# A helical minibinder against a DjlA N-terminal domain-containing protein

A surface that mixes aromatic and aliphatic side chains with charges of both signs poses a double problem: a binder must cover the nonpolar groups without stranding the charged ones. Such a site, largely helical, was addressed here on a bacterial co-chaperone DjlA N-terminal domain-containing protein, using a 63-residue minibinder. All structures and binding effects below were computed, and none is an experimental finding.

Target sequence: MITLIKKMFQGGEKEKQASFTDSEMKKRIAACVLLLEVAHADDECSPAEMAHIVETVKARFALSQAYATELLELADRERRNSVDLWQFTNYLNQKLSKDEKMAVLEDVWRIIFVDGHLEMHEDHLAHKLANLLQLTHKELIDVKLKAKAGG

Starting binder: SEARREAEEIVRQARLFDFAQVHRAVEAGGYSNEEIDALVLEMRGKVREVRELLEKLVAEAEQ

Co-folded model of the target and the binder:
């Protein structure tokens, strides 16, 4: 029983090696939070929507199935633990290039299009995300068209 | 309860810590997808052990 606490303490003692400030991991978590927010915009994410999100994340980051699944589960926990999206978009604005942010929005559009229709709420959320990511309306529409062509 | 909230935060931090180790293995390279999947499964087992321990401690505190 105490062994697990000691194991965590020894790892916690090495905060530098157990740091949650790993820039690449935090960027991936933040990006996945945005994708999950879109997926949950109307109701709980269906198994088909989740499978599509997993495949989108795998392709974007070249990840294994279990890694992508765990990354998304962690991101969903962080999303639920947060009061709003600003902390995630603010982090992405500090760490991502414009092209990388546009790639995130492209993935947002792909998730929106997964069931073959665009709802007004999803469209408004995509525009909100573009604004929070400091992207122009033109940039948002450019990646929307790219996501439609790809899919 | 306060004990339950603290236990949930500890589990959350444990998941992030263990996933950071898997993430570093991915960045280092040289692992197949099967090897990465095995590491994720091992991490999930470790987090489950931590959760089970904390649930017992919370139950004792709430008695």
């Amino acid at each position: 029983m105490i062994t697990l606490i000691k194991k965590m303490f020894q790892g916690g003692e090495k905060e530098k090696q157990a740091s949650f400030t790993d820039s690449e991991m935090k960027k991936r978590i933040a990006a996945c939070v945005l994708l999950l927010e879109v997926a949950h915009a109307d109701d709980e994410c269906s198994p088909a929507e989740m499978a599509h999100i997993v495949e989108t994340v795998k392709a974007r980051f070249a990840l294994s199935q279990a890694y992508a699944t765990e990354l998304l589960e962690l991101a969903d926990r962080e999303r639920r633990n947060s009061v709003d999206l600003w902390q995630f978009t603010n982090y992405l604005n500090q760490k991502l290039s414009k092209d990388e942010k546009m790639a995130v929005l492209e993935d947002v559009w792909r998730i929106i299009f997964v069931d073959g229709h665009l709802e007004m709420h999803e469209d408004h959320l995509a525009h909100k995300l573009a604004n929070l990511l400091q992207l122009t309306h033109k940039e948002l529409i450019d990646v929307k068209l790219k996501a439609k062509a790809g899919g | 309860s306060e004990a339950r909230r603290e236990a949930e935060e500890i589990v959350r931090q444990a998941r992030l810590f263990d996933f950071a180790q898997v993430h570093r293995a991915v960045e280092a390279g040289g692992y197949s997808n099967e090897e990465i999947d095995a590491l994720v499964l091992e991490m999930r087992g470790k987090v489950r052990e931590v959760r089970e321990l904390l649930e017992k401690l919370v139950a004792e505190a709430e008695q």

Each mutant carried one substitution and was compared with the running best, initially the starting binder. Residues belong to the binder unless labelled as the target's.

## The central patch and the second helix

L16Q replaced a first-helix leucine that grazed target M25, I29, L74 and E78. Carrying L16Q, the binder was predicted to interact more weakly than the running best. The mutant could not be placed reliably, but a polar amide probably suited these mostly nonpolar surroundings poorly.

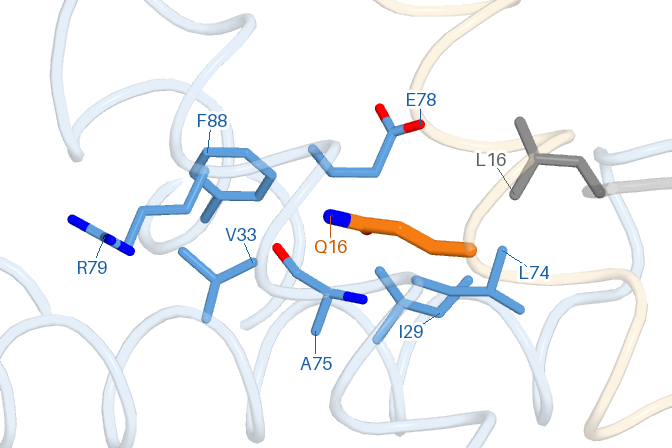
L16Q laid onto the earlier pose near target I29, L74 and E78, with the old side chain gray, the new one orange and target residues blue. Here and below, any dashes link polar atoms that lie close in one sampled model; a bond that most other predictions lack is treated as absent in the text.

L53A shortened a second-helix leucine that only brushed target I5. Once it was introduced, the modelled interaction persisted essentially unaltered. Alanine made no lasting contact, suggesting that the original one contributed little. L53 was retained.

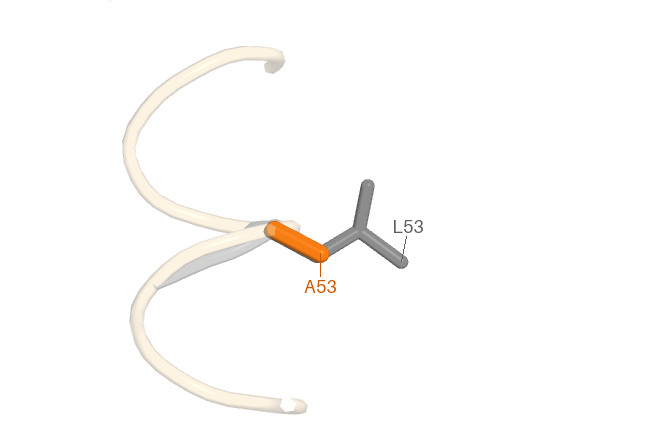
L53A, with the old binder laid onto the new pose and no target residue close enough to draw.

D37G removed a second-helix side chain that hydrogen-bonded to target S64 and the backbone of target A66, against which it also rested. The substitution was expected to lower affinity. No dependable pose emerged. Glycine cannot make those side-chain bonds and favors helices poorly, and either could have mattered.

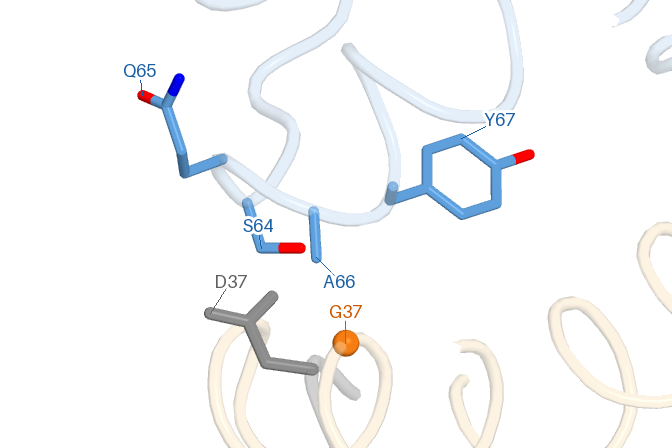
D37G laid onto the earlier pose beside target S64, Q65, A66 and Y67.

One turn away, N33S shortened an asparagine lying against target S64. The prediction was a downgrade to binding. The mutant's placement was uncertain, though serine may have been too short to preserve the fit.

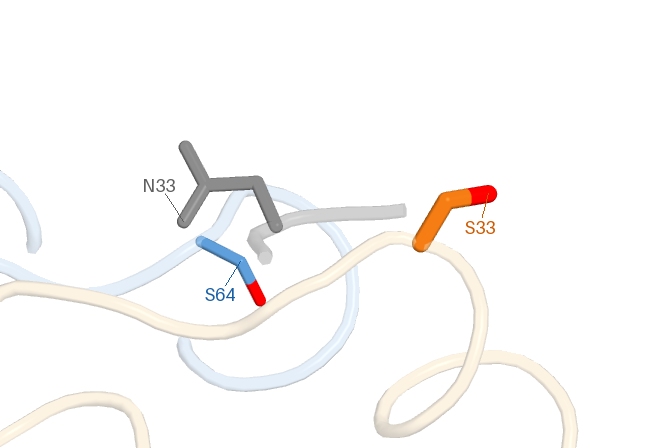
N33S laid onto the earlier pose beside target S64.

## The target's N-terminal helix and the S64 loop

Q13L changed a first-helix glutamine that had no persistent target contact. In this mutant, predicted recognition of the target was better. The pose shifted: L13 and I10 met target F9, A20 met target F20, and H23 hydrogen-bonded to target D22 while leaving target R28. Leucine probably offered the phenylalanine ring a nonpolar partner, although the wider rearrangement may also have helped. Q13L entered the running best.

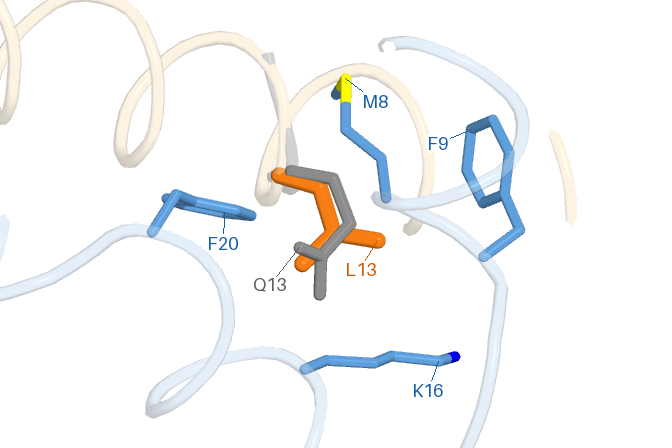
Q13L, with the old binder laid onto the new pose, near target M8, F9, K16 and F20.

N33L put a nonpolar side chain in place of the asparagine touching target S64. With it, the binder's computed interaction was far weaker than that of the running best, and no pose could be trusted. Taken with the serine result, this suggested that the position needed both the reach and the polarity of asparagine.

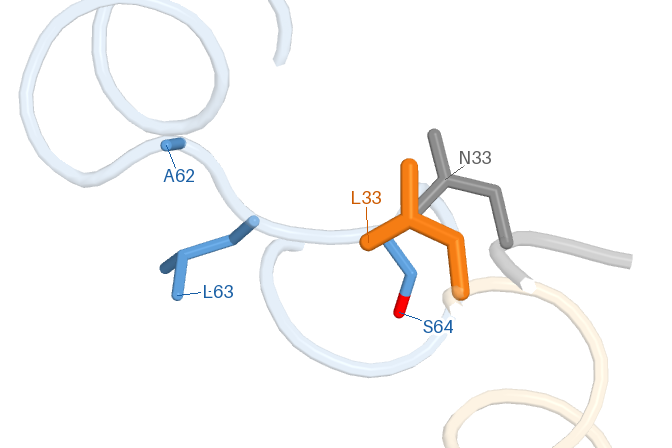
N33L beside target A62, L63 and S64.

E9M replaced a first-helix glutamate with no regular partner on the target. Once methionine was introduced, the predicted interaction weakened. The binding geometry was unresolved, and the contacts offered no explanation.

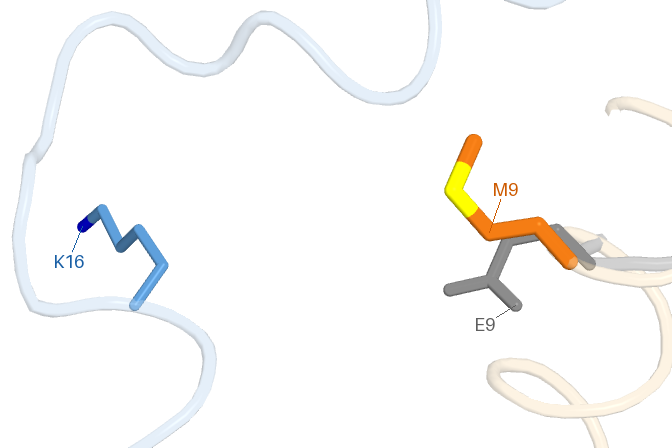
E9M near target K16.

L13E placed a charge where leucine lay against target F9. It was expected to reduce affinity. The pose moved, E13 only skimmed target K6, and I10 exchanged target F9 for target K6. L57 reached target M1, but F17 and A20 both left target F20. As glutamine had also scored below leucine, a nonpolar residue appeared to support this arrangement best.

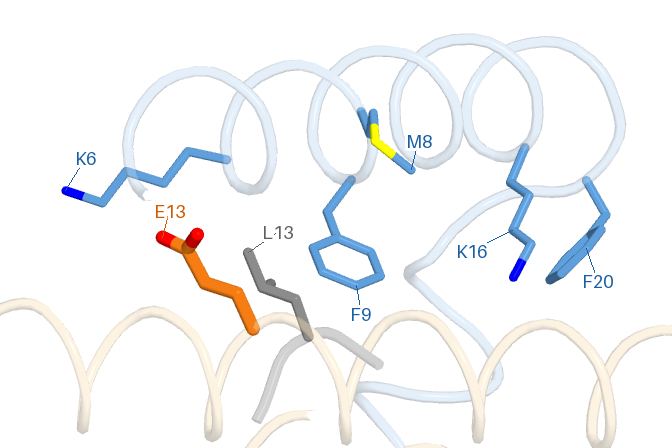
L13E near target K6, F9, K16 and F20.

## Around target Y67 and F20

I36L moved the branch point of a second-helix side chain resting on target Y67. This amounted to a large downgrade in predicted binding. No reliable pose was obtained. Since the two residues are isomers, shape was a likelier cause than hydrophobicity.

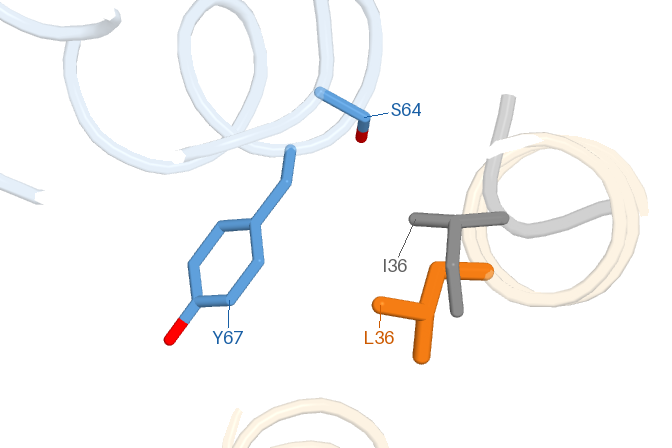
I36L beside target S64 and Y67.

V26H exchanged a first-helix valine, also touching target Y67, for a small aromatic ring. Modelled recognition was better in this mutant. Histidine kept the same partner, so the contacts alone did not explain the gain, though its flat ring may have fitted the tyrosine more closely. V26H joined Q13L in the running best.

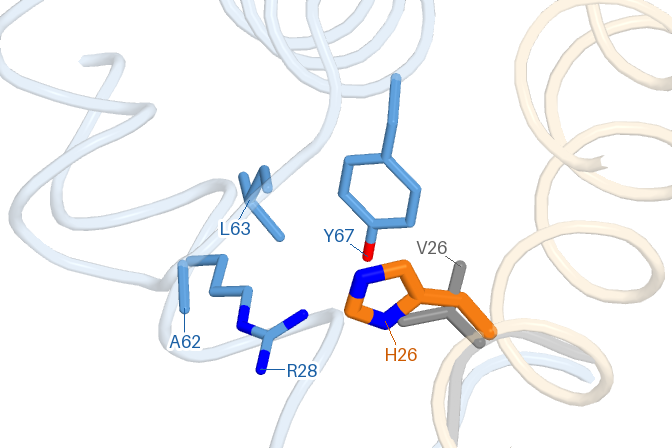
V26H among target R28, A62, L63 and Y67.

F17L replaced a first-helix phenylalanine that lay against target F20. Carrying it, the binder formed a weaker predicted interaction than the running best. L17 still touched target F20 and R15 gained contact with target R77, but A20 lost its contact with target F20. The smaller aliphatic group probably covered the ring less well.

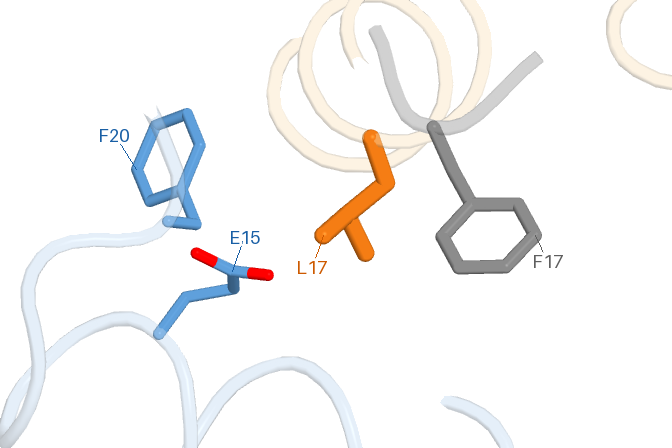
F17L near target E15 and F20.

V40I enlarged a second-helix valine seated against target A66 and E70. With this substitution, the computed interaction weakened. I40 touched target A66 and Y67 instead, and D37 lost its hydrogen bond to the target A66 backbone. The added bulk may have disturbed that neighboring bond.

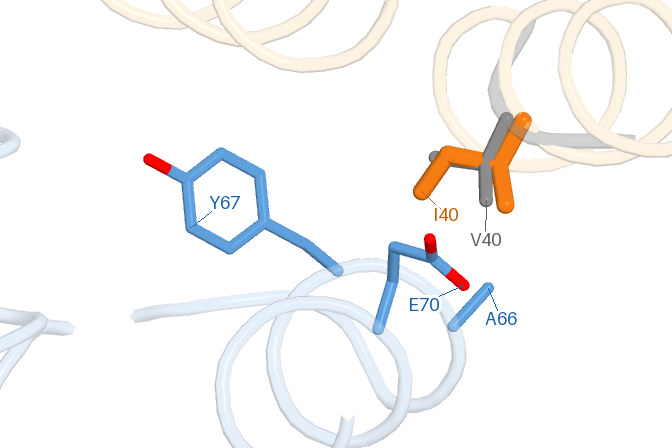
V40I beside target A66, Y67 and E70.

## The periphery and the charged rim

L57Y changed a leucine near the binder's C-terminus that touched target M1. It was expected to leave affinity about intact. Tyrosine found no stable partner, implying that this peripheral contact mattered little. L57 stayed in the running best.

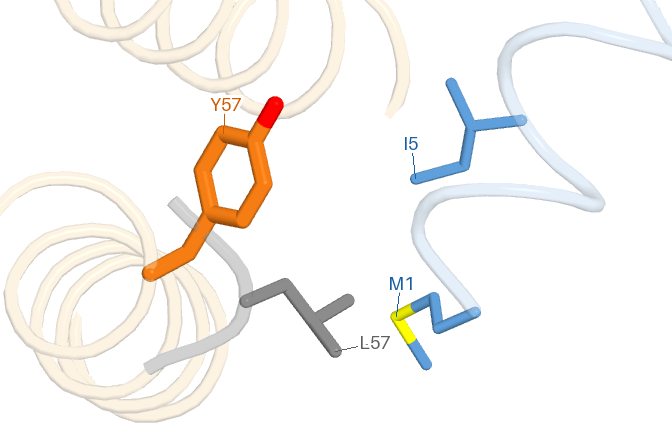
L57Y near target M1 and I5.

R15E reversed the charge of a first-helix arginine that formed salt bridges with target E70 and E73 while sitting near the like-charged target R77. The reversal was a predicted downgrade to binding. E15 formed a salt bridge with target R77 and L16 reached target T21, but the original bridges disappeared and I36 left target Y67. Pairing with the acidic residues apparently outweighed relieving the repulsion.

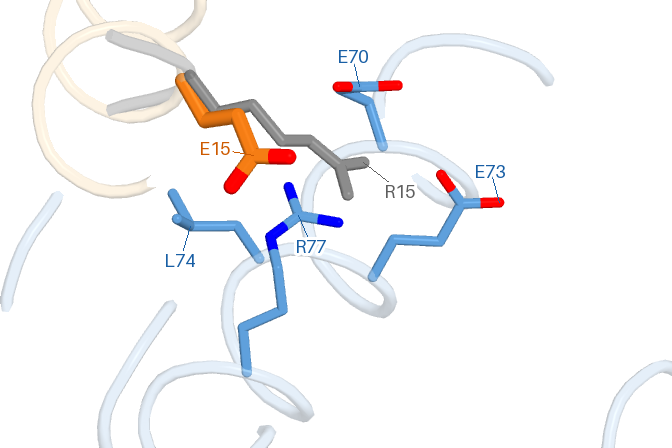
R15E among target E70, E73, L74 and R77.

I36L was then made in the H26 background, where isoleucine still rested on target Y67. Predicted recognition was poorer. L36 left the tyrosine and only grazed target S64. Although I10 met target I2 and R15 met target R77, the R15 bridge to target E73 and the D37 bond to target S64 were lost. Both backgrounds thus pointed to a preference for isoleucine's shape.

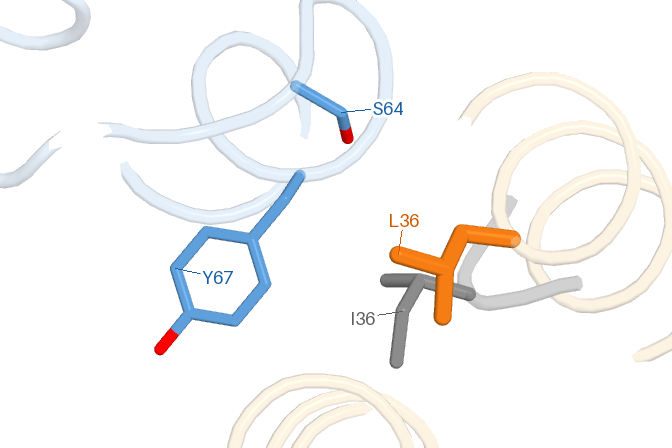
I36L beside target S64 and Y67.

## The first helix near the central patch

D18L replaced an aspartate that had no sustained contact with the target. Carrying D18L, the binder was predicted to interact more strongly than the running best. Leucine made no sustained contact either, and the only gain was between R15 and target L74. The effect was presumably indirect, perhaps through leucine's greater helix propensity or the removal of a negative charge. D18L was carried forward.

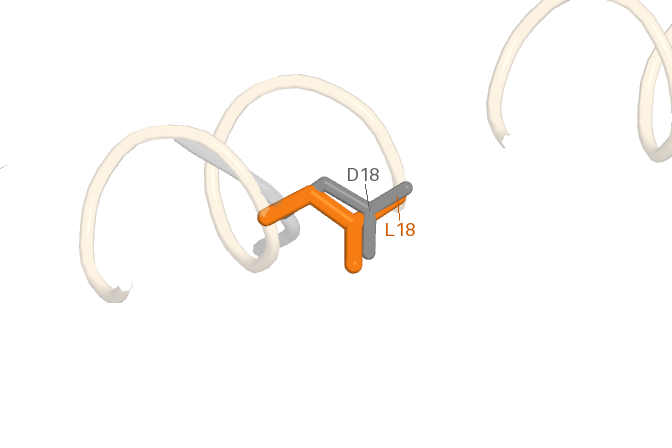
D18L, with no target residue close enough to draw.

H26Y enlarged the ring lying against target Y67. Once it was introduced, the modelled interaction weakened sharply. Yet Y26 kept that contact, touched target L63 and hydrogen-bonded to the target A62 backbone. R12, L16 and F17 also reached target N81, E78 and F9, respectively, while E6 lost its salt bridge with target K6. These changes did not readily explain so large a drop, although the site may have accommodated a small ring better than a large one.

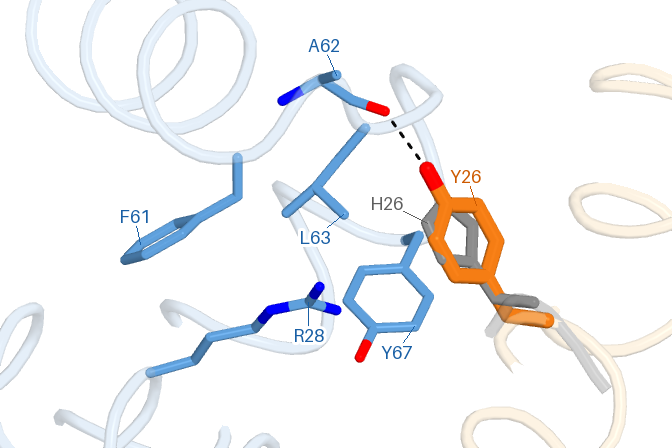
H26Y among target R28, A62, L63 and Y67.

F17R put a charged, flexible side chain in place of the phenylalanine on target F20. It was expected to lower affinity. Arginine held no consistent contact, and E6 lost both its packing and its salt bridge with target K6. Together with F17L, this suggested a preference for an aromatic partner at target F20.

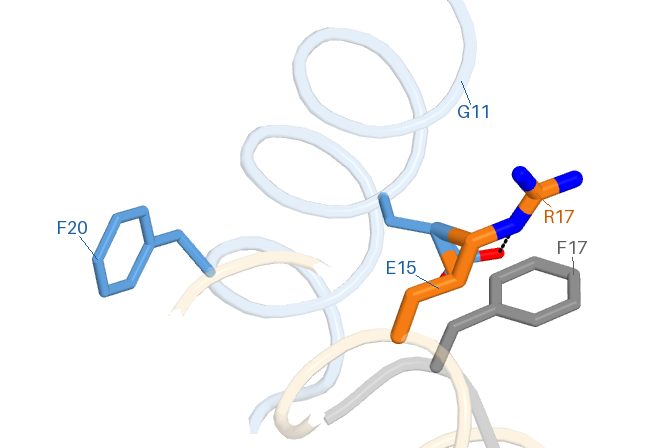
F17R near target G11, E15 and F20.

## The resulting complex

The best design overall combined Q13L, D18L and V26H. Its predicted binding was far better than that of the starting binder, and its interface was modelled with confidence. L13 was no longer among the steady contacts in this model, although I10 remained against target F9.

Final binder: SEARREAEEIVRLARLFLFAQVHRAHEAGGYSNEEIDALVLEMRGKVREVRELLEKLVAEAEQ

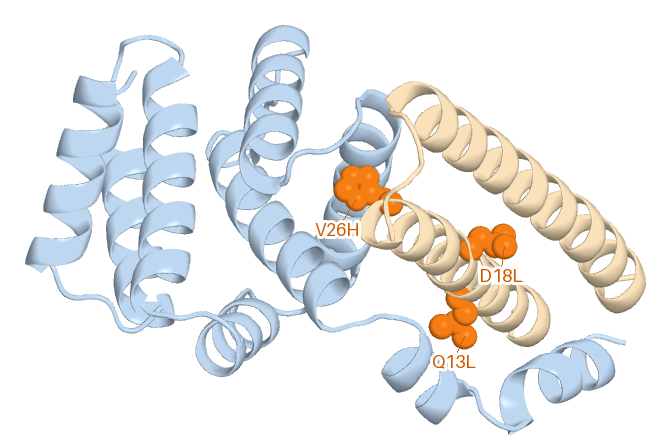
The whole final complex, with the target pale blue, the binder pale orange and side chains that differ from the start as orange spheres.

## What the target wants from a binder

The predictions favored a nonpolar center. F19, which was never varied, lay against target M25, Y67, E70, L71 and L74. Around it, the preferred residues were leucine at 16, phenylalanine at 17 facing target F20, and leucine at 13 toward target F9. Leucine was also favored over aspartate at 18, without direct contact.

Near target S64, A66 and Y67, the models favored a precise fit: histidine at 26, asparagine at 33, isoleucine at 36, a hydrogen-bonding aspartate at 37 and valine at 40. The acidic rim was matched by arginines, with R15 and the unvaried R44 facing target E70 and E73, and the unvaried R12 paired with target E78. Positions 53 and 57 tolerated the substitutions tried.

The predictions argued against polar or charged replacements at 13, 16 and 17, charge reversal at 15, methionine at 9, and extra bulk beyond histidine at 26 or valine at 40. Even conservative exchanges around target Y67 carried a predicted cost, and additional contacts did not guarantee better modelled binding.